The target was a DUF302 domain-containing protein from Actinomycetes.

Target sequence: MDFTLEATVAEPYEQTLARVRAGLADAGFGVLTEIDLSATLRAKLGVETPPQVILGACRPQLAHRAVQADPRVAALLPCNVVVRSAGESATAVTVMDPDVLTSLSDRPGLSEVVADARTRLTGLLADLTEAEAGHAPRS

Starting binder sequence: SKRQRIIVLRRRLRAIFRVEFQVRRQLRRARRRARQGGDRARRRVRRLRRDLRAVIKLRRATLRELRRVIAA

Every structure and outcome here came from computation, and no binding was measured.

## Design 1: position 12

Arg12Lys, in the binder's first helix, ranked better than the start and became the baseline. Lysine kept the salt bridge to the target's Asp99 but gave up arginine's hydrogen bond to Ser103, which therefore seemed dispensable. The binder's Arg18 also gained a salt bridge to the target's Glu112, a possible source of the improvement.

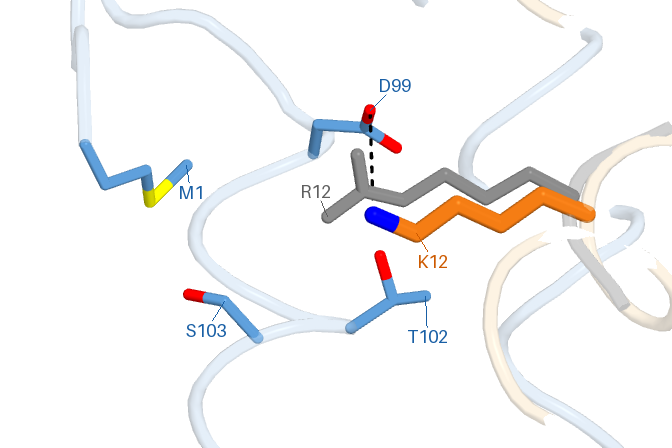
Arg12Lys near the target's Asp99 and Ser103, with the old side chain gray, the new one orange and target residues blue. Only one of the repeated predictions is pictured each time, with dashes for its possible hydrogen bonds; the text follows the consensus of the predictions, so the two can differ.

## Design 2: positions 16, 19 and 47

Ile16Phe/Val19Met/Arg47Tyr ranked far worse. In the baseline, Ile16 grazed the target's Ala115, Val19 rested against Ala115 and Asp116, and Arg47, in the second helix, lay against Asp26. The variant could not be placed reliably on the target, so the cause remained unclear.

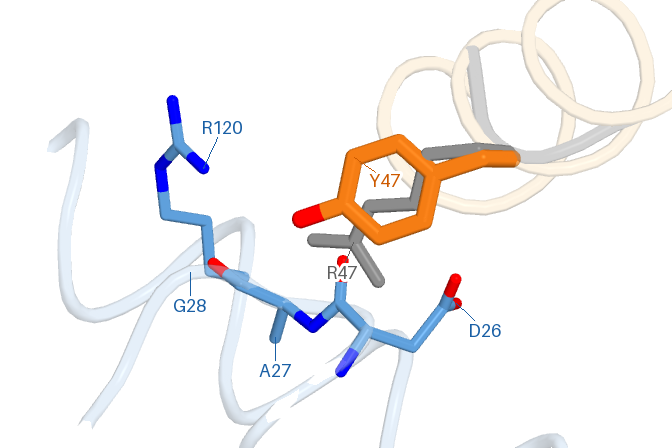
Arg47Tyr overlaid on the earlier pose, near the target's Asp26 and Arg120.

## Design 3: positions 15 and 55

Ala15Thr/Val55Leu was predicted to be very harmful, and yielded no trustworthy complex. Ala15 had sat against the target's Ser111 and Glu112, and Val55 against Thr119. Both replacements added bulk, and either might have crowded a close fit.

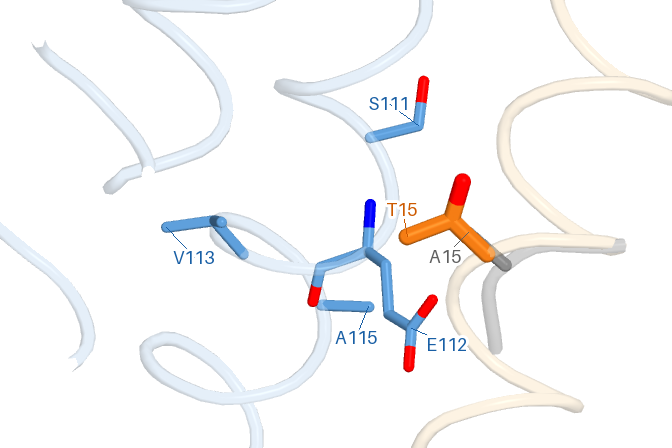
Ala15Thr overlaid on the earlier pose, near the target's Ser111 and Glu112.

## Design 4: positions 16 and 56

With Ile16Tyr/Ile56Thr, predicted affinity was higher, and both replacements entered the baseline. Where isoleucine had only brushed the target's Ala115, tyrosine settled against it and hydrogen-bonded to Arg118, a combination suited to its ring and hydroxyl. Position 56 stayed off the interface, making tyrosine the likelier contributor, although it was not tested alone.

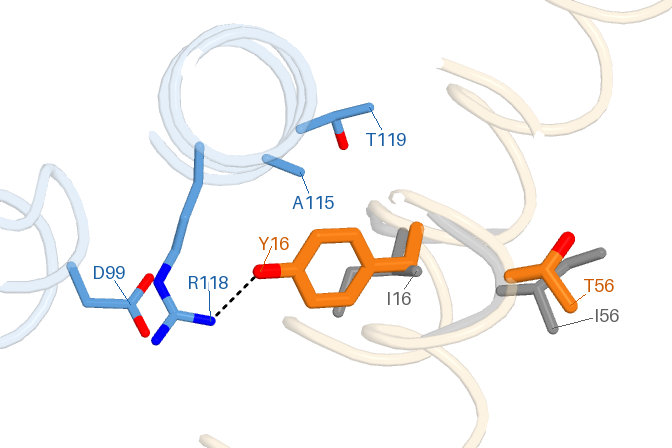
Ile16Tyr and Ile56Thr, with the target's Ala115 and Arg118.

## Design 5: positions 22, 39 and 51

Gln22Lys/Asp39Pro/Asp51Glu left the ranking about the same and was not kept. Lys22 turned a hydrogen bond with the target's Glu112 into a salt bridge, but brought its positive charge near Arg65. The longer Glu51 made firmer contact with the target's Arg120, while position 39 remained away from the interface. The binder's Arg50 lost its salt bridge to the target's Asp26 and its contact with Gly123, so gains and losses may have cancelled.

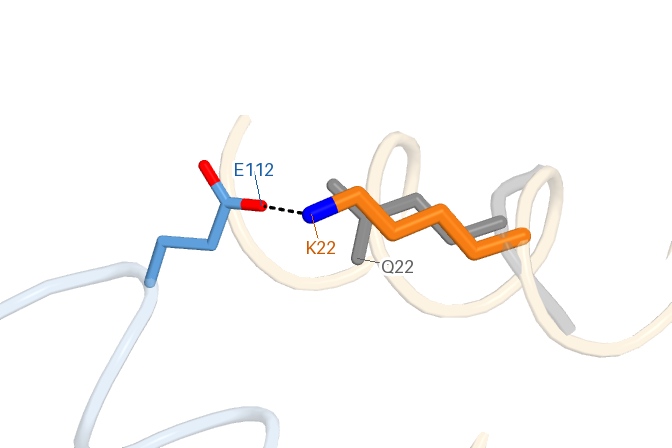
Gln22Lys beside the target's Glu112.

## Design 6: positions 11, 46 and 54

Predicted affinity was much lower for Arg11Lys/Arg46Gln/Ala54Gly. Lys11 still met the target's Ser111 but lacked arginine's hydrogen bond to the backbone of Asp106, in a loop. Gly54 lost alanine's contacts with the target's Thr119 and Thr122, and glycine also tends to destabilize helices. Either could have mattered, whereas position 46 made no lasting contact before or after.

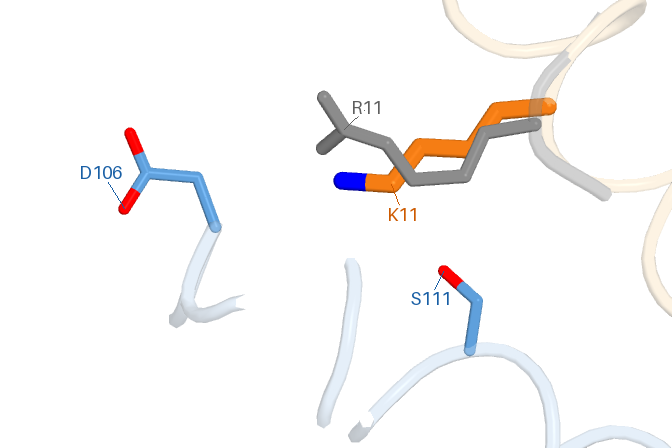
Arg11Lys with the target's Asp106 and Ser111.

## Design 7: positions 11 and 19

Arg11Ala/Val19Ala ranked far below the baseline. Ala11 lost the hydrogen bond to the target's Asp106 and hardly reached Ser111, while Ala19 no longer covered Ala115 and Asp116. The binder's Gln22 and Arg50 also lost their bonds to the target's Glu112 and Asp26, respectively. Shortening both side chains probably left the first helix with too little grip.

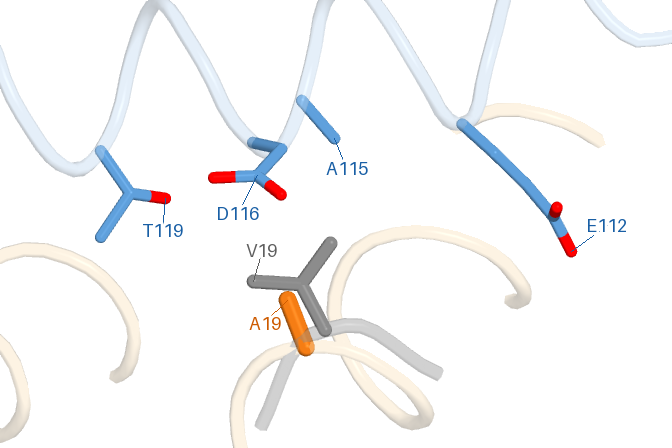
Val19Ala facing the target's Ala115 and Asp116.

## Design 8: positions 20, 46 and 55

Glu20Ala/Arg46Lys/Val55Asn was predicted to be harmless but no improvement, so the baseline stayed. Positions 20 and 46 were off the interface. Asn55 preserved valine's contact with the target's Thr119 and added a hydrogen bond, suggesting room for a small polar residue. The binder's Asp51 gained a salt bridge to the target's Arg120, and its Arg47 no longer crowded that positive charge, but its Arg50 lost the bridge to the target's Asp26.

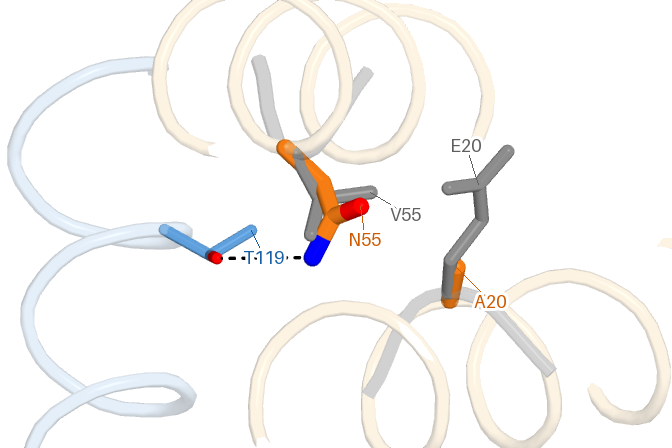
Val55Asn and Glu20Ala, with the target's Thr119.

## Design 9: position 29

Arg29Lys made no appreciable difference to predicted affinity and was not adopted. Neither side chain engaged the target from this part of the first helix, and the charge was conserved.

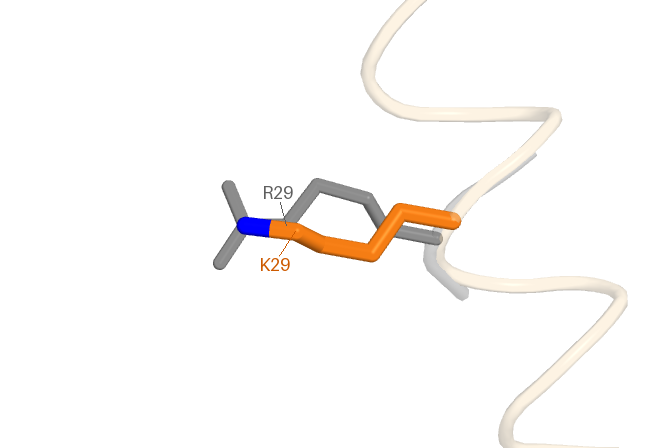
Arg29Lys, with no target residue close enough to draw.

## Design 10: positions 15, 50 and 51

Ala15Lys/Arg50Ser/Asp51Lys ranked much worse, with no dependable placement on the target. Ser50 could not have replaced arginine's salt bridges to the target's Asp26 and Asp127. Lys51 would have put a positive charge near the target's Arg120, and Lys15 a long side chain where alanine met Ser111. Any of these might have been responsible.

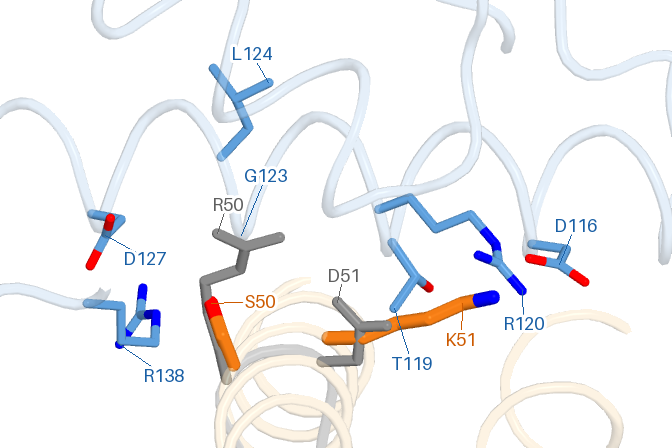
Arg50Ser and Asp51Lys overlaid on the earlier pose, near the target's Arg120 and Asp127.

## Design 11: positions 43, 47 and 51

For Arg43Asp/Arg47Asn/Asp51Phe, predicted affinity fell sharply. Asn47 lost arginine's contact and backbone hydrogen bond with the target's Asp26, and the binder's Arg50 lost its salt bridge to that residue. Phe51 lay against the target's Thr119 and Arg120 but offered no complementary charge, and position 43 had no stable contact either way. Losing hold of the target's Asp26 was one plausible cause.

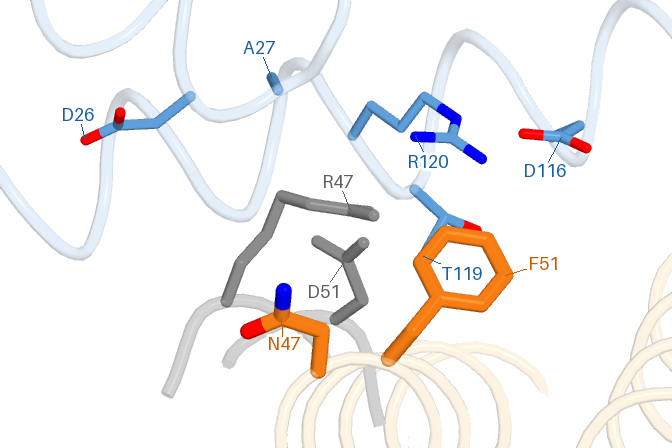
Asp51Phe and Arg47Asn near the target's Asp26, Thr119 and Arg120.

## Design 12: position 46

Arg46Gln alone ranked about level with the baseline and was not retained. Neither residue made persistent contact with the target. This pointed to positions 11 and 54 as the likelier sources of the drop in design 6.

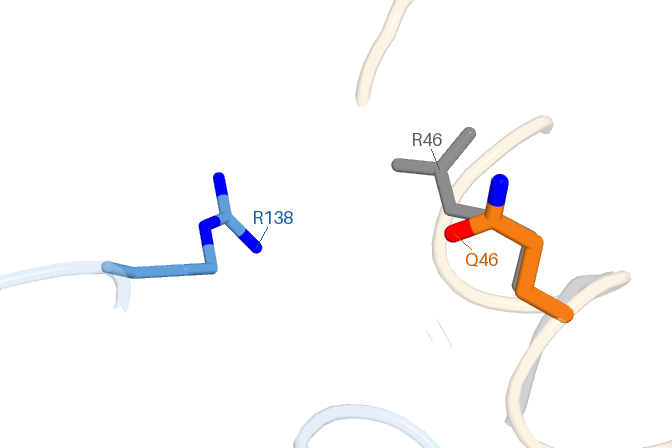
Arg46Gln with the target's Arg138.

## Design 13: position 50

Arg50Glu was predicted to be harmful. Arginine had formed salt bridges with the target's Asp26 and Asp127, whereas glutamate placed a negative charge near Asp127 and Glu130. The binder's Arg47 also lost its hydrogen bond to the target's Asp26. This acidic patch apparently favored a positive partner.

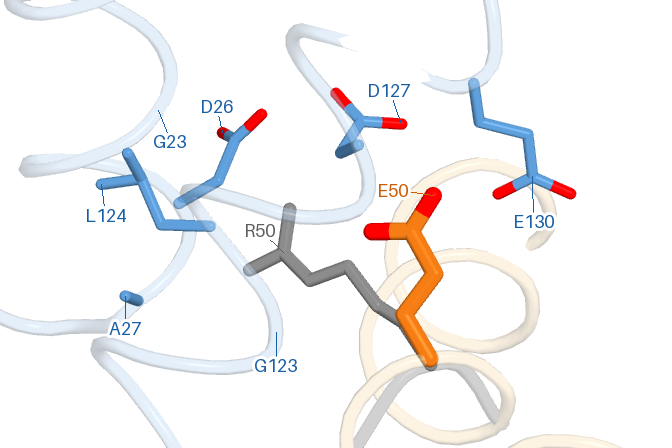
Arg50Glu among the target's Asp26, Asp127 and Glu130.

## Design 14: positions 11, 47 and 50

Arg11Phe/Arg47Lys/Arg50Glu ranked far worse, and its position on the target was uncertain. It repeated the charge reversal at position 50 and removed the arginines that had hydrogen-bonded to the backbone of the target's Asp106 and Asp26. The drop exceeded that of Arg50Glu alone, suggesting an added cost from at least one other replacement.

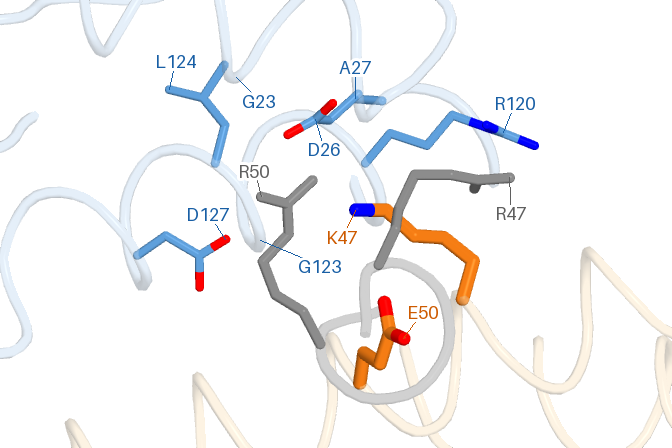
Arg50Glu and Arg47Lys near the target's Asp26, Arg120 and Asp127.

## Design 15: positions 22, 47 and 51

Gln22Lys/Arg47Gln/Asp51Glu was predicted to be helpful and became the baseline. Lys22 formed salt bridges with the target's Glu112 and Asp116, despite nearby Arg65. Gln47 gave up the backbone hydrogen bond to the target's Asp26 but stayed against that residue, and removed a positive charge beside Arg120, which Glu51 now bridged. The binder's Arg50 lost its bridge to the target's Asp26.

Lys22 and Glu51 had brought no gain alongside Asp39Pro in design 5, so they may have worked best with a neutral residue at position 47. No replacement was tested alone.

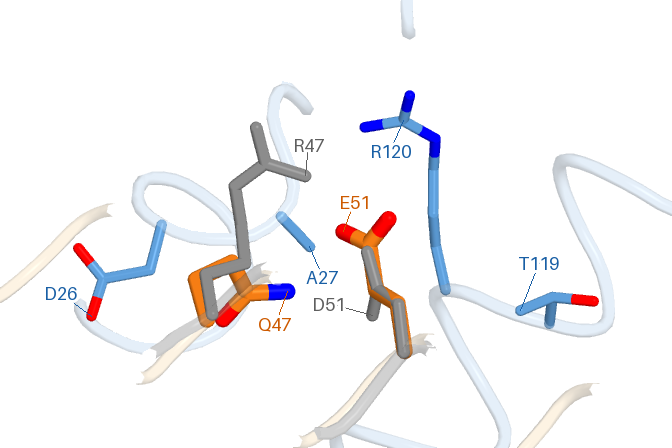
Arg47Gln and Asp51Glu with the target's Asp26 and Arg120.

## Design 16: positions 11, 16 and 18

Arg11Gln/Tyr16Met/Arg18Lys gave much lower predicted affinity. Gln11 only skimmed the target's Ser111, and Met16 lost tyrosine's hydrogen bond to Arg118 and most of its contact with Ala115. Lys18 still lay against the target's Glu112. On the second helix, Glu51 lost its salt bridge to the target's Arg120 and Leu58 its contact with Thr122, suggesting that the loosening had spread.

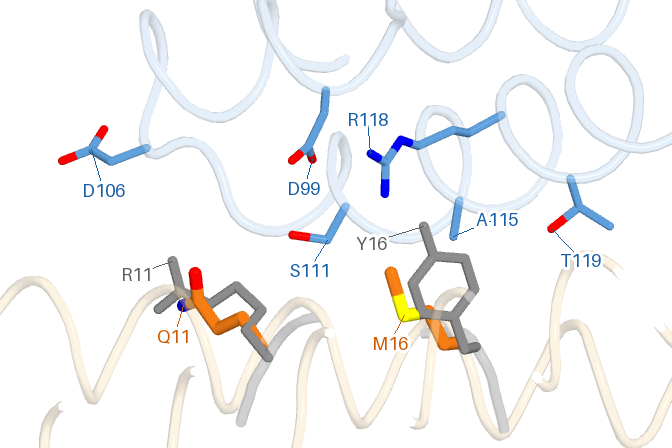
Tyr16Met and Arg11Gln near the target's Ser111, Ala115 and Arg118.

## The final design

Design 15 was the best overall, carrying Arg12Lys/Ile16Tyr/Gln22Lys/Arg47Gln/Asp51Glu/Ile56Thr. It ranked far better than the start, with a confidently predicted interface.

Final binder sequence: SKRQRIIVLRRKLRAYFRVEFKVRRQLRRARRRARQGGDRARRRVRQLRRELRAVTKLRRATLRELRRVIAA

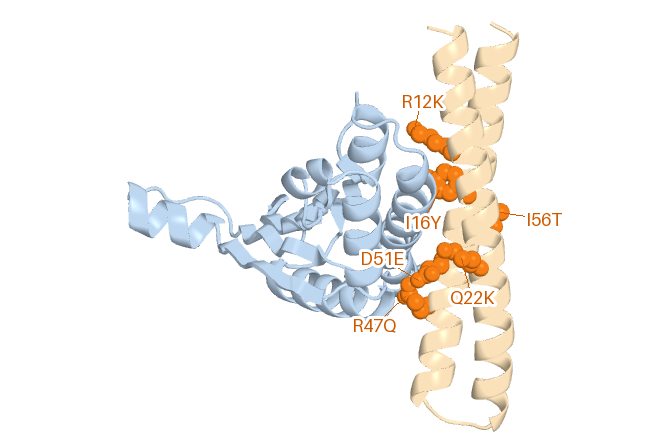
The final complex, with the target pale blue, the binder pale orange and the side chains changed from the start as orange spheres.

## What the predictions favored

On the binder's first helix, the predictions favored lysine at 12 for the target's Asp99, tyrosine at 16 for Ala115 and Arg118, and positive residues at 18 and 22 near Glu112 and Asp116. On the second, they favored arginine at 50 for the target's Asp127, and neutral glutamine at 47 with glutamate at 51 around Asp26 and Arg120. The binder's Arg53 also bridged to the target's Glu130 but was never varied.

Between these charges, the binder's compact Ala15, Val19, Ala54 and Val55, together with Leu58, fitted against the target's helix from Ser111 to Thr122. Asparagine was tolerated at 55, and the replacements tried at 20, 29 and 46 appeared neutral.

The clearest thing to avoid was a negative charge at 50. Every design that replaced Arg11, enlarged Ala15, changed Val19 or reduced Ala54 to glycine also ranked far worse. Those replacements always came with others, so the evidence was less direct, but the predictions favored leaving these binder residues in place.